# Mutating a minibinder against a Chitinophaga transferase

The target is a 4'-phosphopantetheinyl transferase superfamily protein from *Chitinophaga*.

Target sequence: MIGNDIVDLDLAAQESHWQRPGYLDKIFTTQEQSMIANAENSTLMVWLLWSRKEAVYKIINRLSRIRTYAPLKYQCSEENFVTYEGTLYPFKTYQTGNCIHTIAVERSELFDTLEVYTGQREQWNISKDEYGIPFLEGKPVSVSHHGRYAAMIVYNDNNPGNSLIS

Starting binder sequence: QELKEYDFIAIVDDADGNEIALFATFIVPADVSLEEVAEQFLAYVREEVGDDISDDDMLFFVREDDDGSWRPLYFN

Here is the predicted structure of the unmutated complex.
Amino acid sequence: MIGNDIVDLDLAAQESHWQRPGYLDKIFTTQEQSMIANAENSTLMVWLLWSRKEAVYKIINRLSRIRTYAPLKYQCSEENFVTYEGTLYPFKTYQTGNCIHTIAVERSELFDTLEVYTGQREQWNISKDEYGIPFLEGKPVSVSHHGRYAAMIVYNDNNPGNSLIS
Amino acid sequence: QELKEYDFIAIVDDADGNEIALFATFIVPADVSLEEVAEQFLAYVREEVGDDISDDDMLFFVREDDDGSWRPLYFN
Repeated sequence: MIGNDIVDLDLAAQESHWQRPGYLDKIFTTQEQSMIANAENSTLMVWLLWSRKEAVYKIINRLSRIRTYAPLKYQCSEENFVTYEGTLYPFKTYQTGNCIHTIAVERSELFDTLEVYTGQREQWNISKDEYGIPFLEGKPVSVSHHGRYAAMIVYNDNNPGNSLIS
Repeated sequence: QELKEYDFIAIVDDADGNEIALFATFIVPADVSLEEVAEQFLAYVREEVGDDISDDDMLFFVREDDDGSWRPLYFN
């Protein structure tokens, strides 16, 4: 299973007042808040950490059908993985201009099977199975959009990691 | 008539300092604005937790479609 989250940094700055008192405590652990405070660009660090939590949330939602989002349970560090309930979920984050895109996977081997498409969300004729998992032309996909940006990830469902879905 | 689905979460610190989460799904006509739907969700939250909880003790998120990403909401 994979998940992705794309962030339009300009729109995110308009939508979020993360410096408001109490905000960081509800979303970020003490270690993550330390990373934000120590970063050369604190605003960018906020959205990097957010996108990583969201990408892994998408994996967990699809595996377990957990619909509620508890950001503190998705714990980021200086490492290239997110920890959720003791399990490590590898990620990669890409930045192009004012866009960041995070891709998270159940296992690092899945990164070699991915095809990444960018464009507009409306261009993809996505169908969903009886469990709500999105498909394009019979292939499982992960889609994210925010502001001016959208990305769709196509991956091989014959991978043993994908077979862990019950 | 085209419909849109919105999912909402509110994370609220109650008077005792306990964190509670409220979740709701709204299916509305596509011409209903996010602001209108979000105000309905806020009214639901206030009905559940009361009007005396400070805005600083509440955090709101919205998701479009069940495959979307959560994004923060702010009420003025």

Every structure and every shift in binding described here is a computed prediction, and none has been measured.

## 1. I9L

Ile9, on the binder's first strand, rests against the target's Thr68 and Tyr69. What happens when I9L moves the branch point of its side chain?

The mutation is predicted to be neutral, and the starting design remains the baseline. Leu9 keeps Tyr69 but lets go of Thr68, while elsewhere binder Arg71 meets target His146. The exact shape of this hydrophobic side chain seems to matter little.

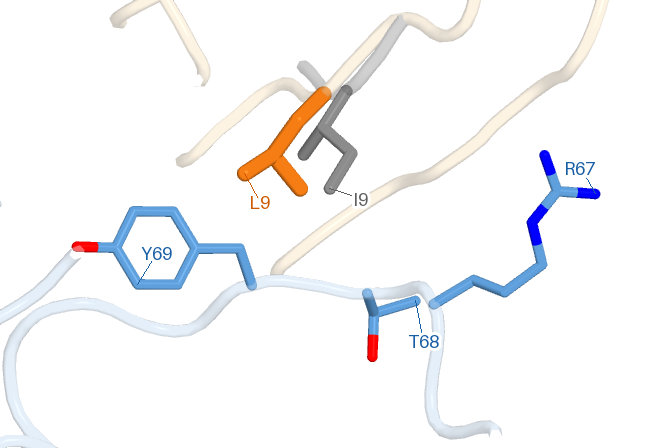
I9L, with the old side chain in gray, the new one in orange, and target Arg67, Thr68 and Tyr69 in blue. These views use one predicted model apiece and draw its polar contacts as dashes; the text follows the consensus of the predictions, so the two can differ.

## 2. D66N

In a binder loop, Asp66 forms a salt bridge with target Lys128. How does the design respond to D66N, which keeps the size and removes the charge?

It scores level with the baseline, which stays in place. Asn66 only grazes target Lys128 and Gly132, and binder Arg71 again meets target His146. The salt bridge probably contributes little, as is common for charge pairs that compete with water.

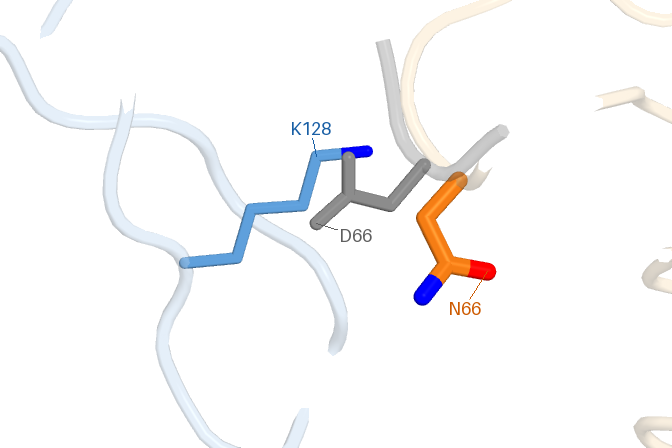
D66N beside target Lys128, with the old binder laid onto the new pose.

## 3. I9Y and I11E

Binder Ile9 lies against target Thr68 and Tyr69, while its strand neighbor Ile11 just brushes Tyr69. What comes of making both more polar with I9Y and I11E?

The predicted effect is neutral, and neither mutation is kept. Tyr9 preserves both packing partners, and Tyr9 and Glu11 each hydrogen-bond to the backbone of target Ala70. The new bonds may only repay the cost of taking polar groups out of water.

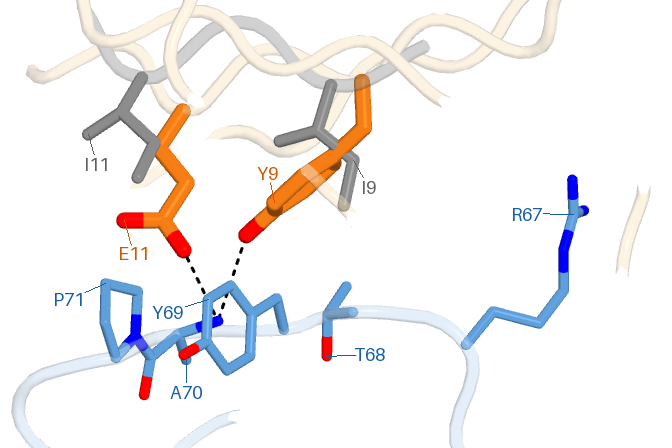
I9Y and I11E alongside the target stretch from Arg67 to Pro71.

## 4. E19D

Glu19, on the binder's second strand, has no lasting contact with the target. Does shortening it by one carbon with E19D change anything?

This candidate scores about the same as the baseline and is set aside. Asp19 makes only a glancing contact with target Leu72, and binder Trp70 loses its hydrogen bond to target Tyr57. At the edge of the interface, either acid appears to serve.

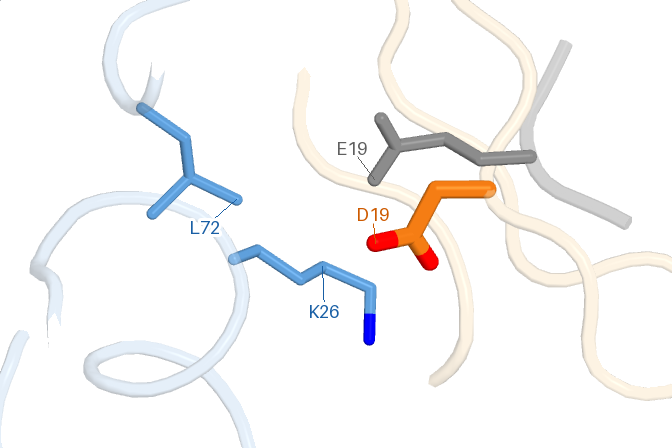
E19D with target Lys26 and Leu72.

## 5. D66E

Return to binder Asp66 and its salt bridge with target Lys128. What if D66E keeps the charge and extends its reach?

No real change is predicted, so Asp66 stays. Glu66 still pairs with Lys128, and binder Asp65 gains a salt bridge to target Arg121, while the hydrogen bond from binder Trp70 to target Tyr57 disappears. With aspartate, asparagine and glutamate faring alike, position 66 looks tolerant of modest changes in charge and length.

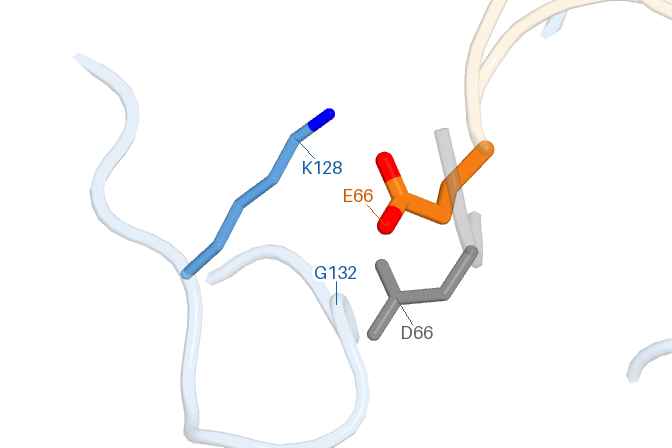
D66E with target Lys128 and Gly132.

## 6. D13R

Asp13, on the binder's first strand, pairs with target Lys26. What follows when D13R reverses its charge?

The reversal is predicted to be neutral and is not carried forward. Arg13 finds no stable partner, but binder Glu64 and Asp67 gain hydrogen bonds to target His145. Either the bridge to Lys26 is dispensable or the gains elsewhere offset its loss.

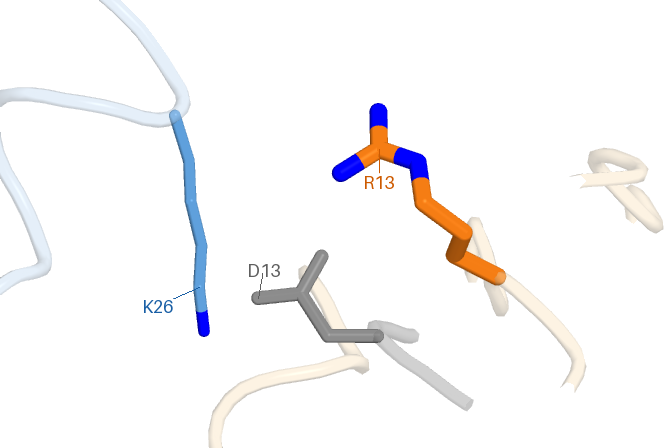
D13R with target Lys26.

## 7. Y74R

Near the binder's C-terminus, Tyr74 nestles against target Glu15, Ser16, His17 and Tyr23, hydrogen-bonding to Ser16 and the backbone of His17. How does Y74R fare, trading that ring for a flexible, charged chain?

It scores far above the baseline and takes its place. Arg74 lies along Glu15 and His17 and hydrogen-bonds to His17 and the backbone of target Gln14. Farther off, binder Ile11 now contacts target Lys26 and Pro71, and binder Glu19 also reaches Lys26.

Arginine's length and several hydrogen-bond donors plausibly suit this polar patch, with the acidic Glu15 close by. The distant changes suggest that a shift in how the binder sits may contribute too.

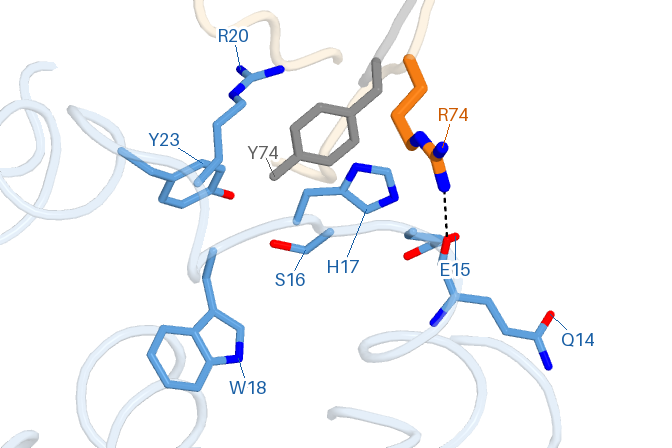
Y74R among target residues including Gln14, Glu15, Ser16, His17 and Tyr23.

## 8. D67Q

In the baseline that now carries Arg74, binder loop residue Asp67 hydrogen-bonds through its backbone to target Lys58. What does D67Q do by bringing in a longer, uncharged side chain?

The predicted effect is strongly negative, and Asp67 is retained. Gln67 leans on target Val143, and the bond to Lys58 is gone. Although new salt bridges form elsewhere, binder Glu5 and Asp7 both lose theirs with target Arg67, and binder Ile11 leaves target Lys26.

Aspartate may support a loop shape that positions the rest of the binder. Even a contact made through the backbone can depend on the side chain attached to it.

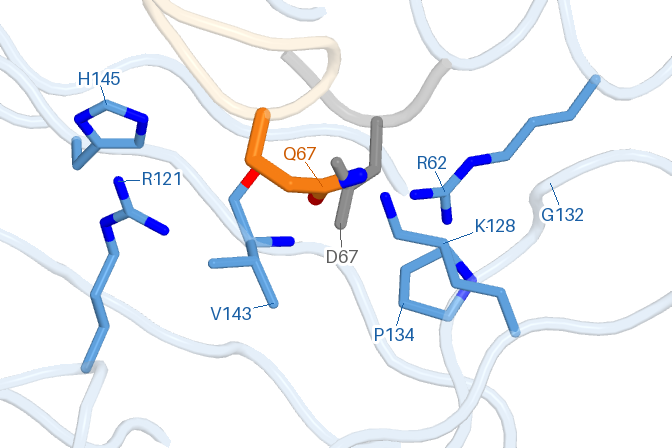
D67Q with target residues including Arg121, Lys128, Val143 and His145.

## 9. I11R and D13G

Binder Ile11 sits against target Lys26 and Pro71, and binder Asp13 forms a salt bridge with the same lysine. What happens when I11R and D13G alter the first strand together?

The candidate scores far below the baseline and is dropped. The prediction cannot place this binder reliably, so there are no new contacts to interpret. Adding a positive charge near Lys26 while removing a negative one could be unfavorable, and glycine could loosen the strand, but neither mutation can be singled out.

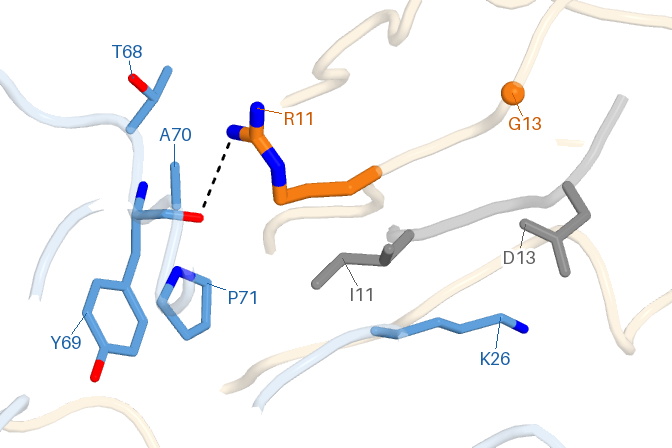
I11R and D13G with target Lys26 and the stretch from Thr68 to Pro71.

## 10. L59I and P72H

Leu59, on the binder's third strand, contacts target Tyr23, Lys26 and Ile27, while binder loop residue Pro72 touches target Glu15. Where do L59I and P72H together leave the design?

The pair is predicted to be beneficial, and both mutations join the baseline. Ile59 keeps the partners that leucine had. His72 holds on to Glu15, extends to target Ser16, Tyr23, Trp47 and Trp50, and hydrogen-bonds to Tyr23. Binder Arg63 also gains a hydrogen bond to target Asn61.

A ring that is both aromatic and polar seems well matched to this aromatic pocket. Still, neither mutation is tested alone, so the gain belongs to the pair.

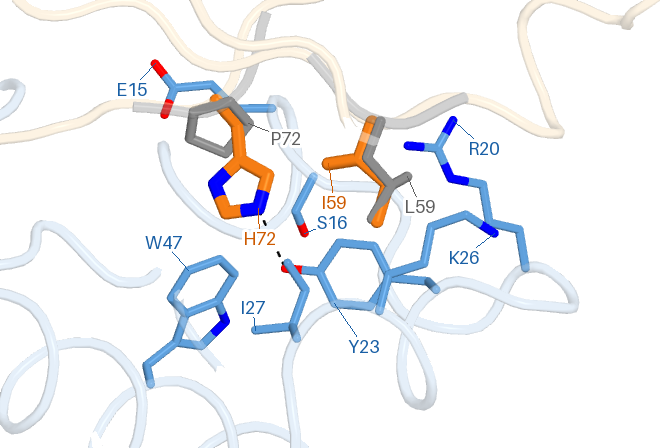
L59I and P72H with target residues including Glu15, Tyr23, Lys26, Ile27 and Trp47.

## 11. R63F

Arg63, also on the binder's third strand, rests on target Tyr57 and hydrogen-bonds to Asn61, close to the like charge of target Arg67. What is the effect of R63F, which puts an uncharged ring there?

It is predicted to be strongly deleterious, so Arg63 stays. Phe63 contacts Tyr57 and Arg67, and binder Trp70 also engages Arg67 while losing its packing against target Glu54. Binder Glu5 loses its salt bridge to Arg67, and binder Ser69 its hydrogen bond to target Asp5.

The ring appears to rearrange a wider polar network, at a cost that outweighs any relief from charge repulsion.

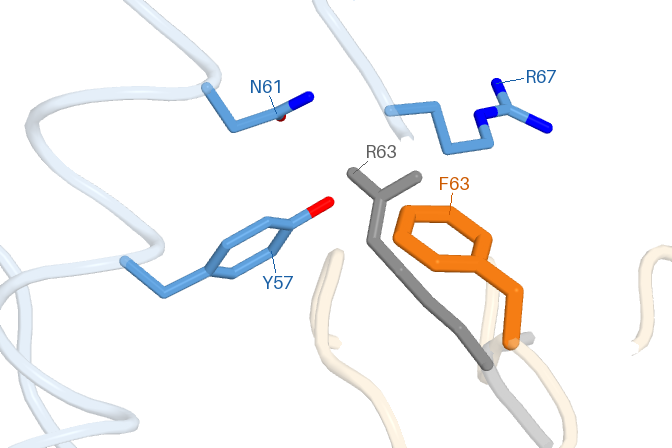
R63F with target Tyr57, Asn61 and Arg67.

## 12. D57K

Binder loop residue Asp57 only skims target Lys26. Does it matter if D57K turns it from negative to positive?

The candidate scores on a par with the baseline, which is unchanged. Lys57 is just as loosely associated with Lys26, and binder Glu19 slips away from that residue. Position 57 is probably too peripheral for its charge to count for much.

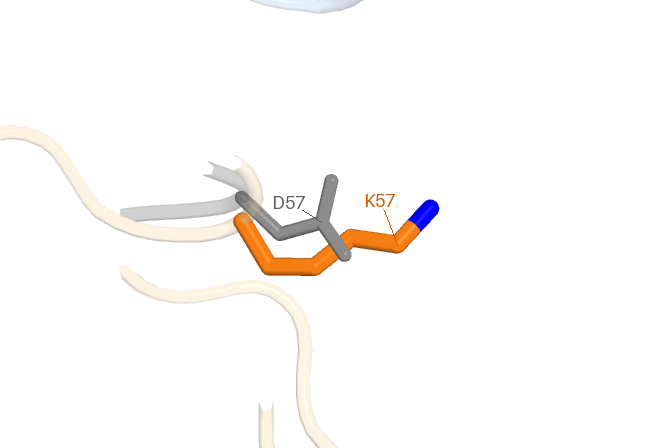
D57K, with no target residue near enough to be drawn.

## 13. G68L

Gly68, in the binder loop after the third strand, makes only faint contact with target Tyr57 and Lys58. What happens when G68L gives it a bulky side chain?

The predicted effect is positive, and Leu68 enters the baseline. It settles against Lys58, whose long hydrocarbon stem offers a plausible surface for leucine. Elsewhere, binder Asp55 and Asp56 gain contacts with target Arg20, and binder Phe61 meets target Pro71.

Binder Arg63 gives up its packing with Tyr57 and its bond to target Asn61. This suggests that losing the Asn61 bond does not by itself explain the result of R63F.

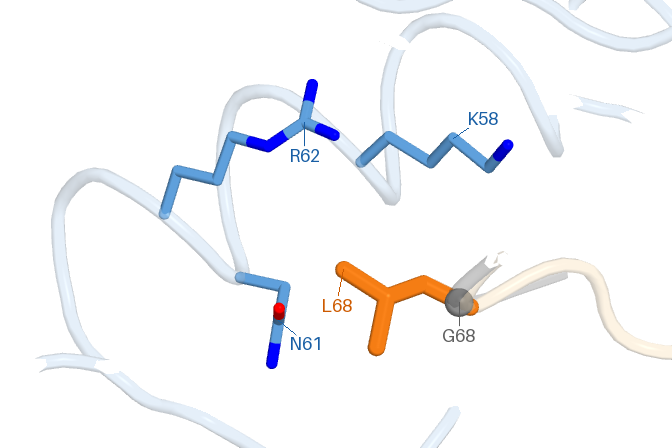
G68L with target Lys58, Asn61 and Arg62.

## 14. D55N and L68R

The backbone of binder loop residue Asp55 now hydrogen-bonds to target Arg20, and binder Leu68 lies against target Lys58. How do D55N and L68R fare, each making the binder less negative?

Together they score below the baseline, and neither is adopted. Asn55 has no persistent partner, and binder Asp56 no longer packs against Arg20. Arg68 leaves Lys58 to hydrogen-bond with target Asn61 and the backbone of Tyr131, near the positive charges of target Arg62 and Arg65.

Repulsion there, a looser hold on Arg20, or both could account for the decline.

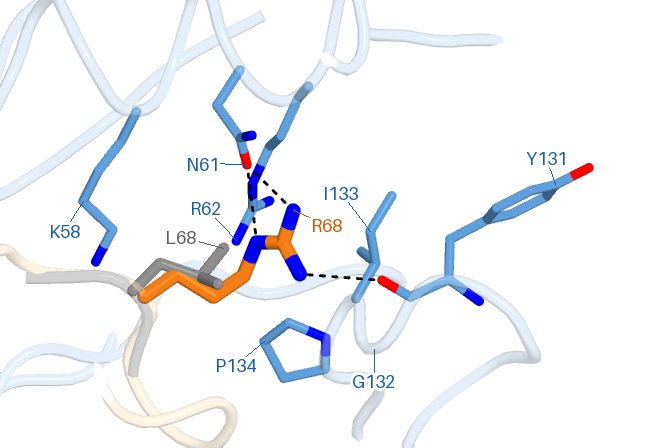
L68R with target residues including Lys58, Asn61, Arg62 and Tyr131.

## 15. E47W

Glu47, on the binder's first helix, makes no sustained contact with the target. What does E47W do by placing a large aromatic side chain there?

The mutation is predicted to be deleterious, and Glu47 stays. Trp47 does not engage the target either, so the contacts leave this result unexplained.

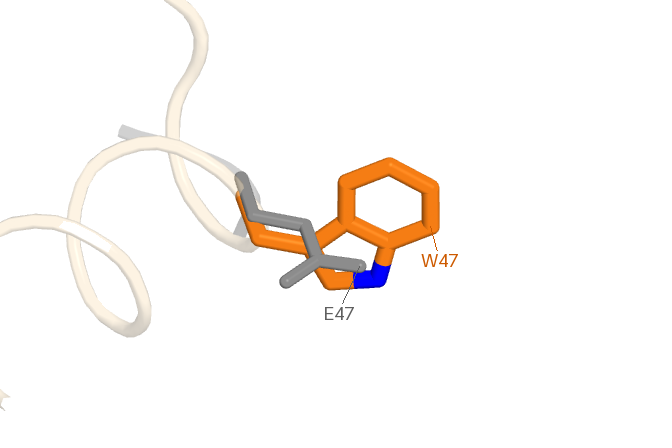
E47W, with no target residue close enough to appear.

## The resulting binder and what the target favors

The best design is candidate 13, which carries L59I, G68L, P72H and Y74R. It scores far above the starting design, and its interface is predicted with confidence.

Final binder sequence: QELKEYDFIAIVDDADGNEIALFATFIVPADVSLEEVAEQFLAYVREEVGDDISDDDMIFFVREDDDLSWRHLRFN

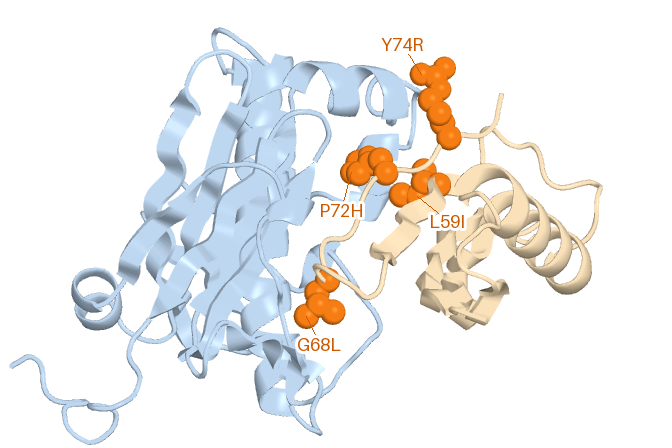
The whole final complex, with the target in pale blue, the binder in pale orange and the side chains that differ from the start as orange spheres.

The predictions favor a binder with hydrophobic side chains along its strands: Ile9 and Phe23 by target Thr68, Ile11 against Lys26, and Ile59 and Phe61 over the target's Tyr23, Ile27 and Trp50. Acidic residues border this surface, with binder Glu5 and Asp7 pairing with target Arg67, Asp13 with target Lys26, and Asp56 with target Arg20.

The binder's C-terminal loop carries much of the rest. There the predictions favor a short acid at 67, a hydrophobic side chain at 68 against target Lys58 and, most clearly, arginine at 74 beside target Glu15 and His17. Histidine at 72, favored together with Ile59, occupies the aromatic pocket. Binder Ser69 and Arg71 bond to target Asp5 and Ser144, and binder Trp70 lies on target Tyr57 and Tyr69, though no mutation tests these three.

Binder positions 9, 19, 57 and 66 accept the substitutions tried with little predicted effect. The predictions weigh against glutamine at 67, phenylalanine in place of Arg63 and tryptophan at 47. They also disfavor the pairs I11R with D13G and D55N with L68R, both of which remove an acid and replace a hydrophobic contact with arginine near the target's own positive charges.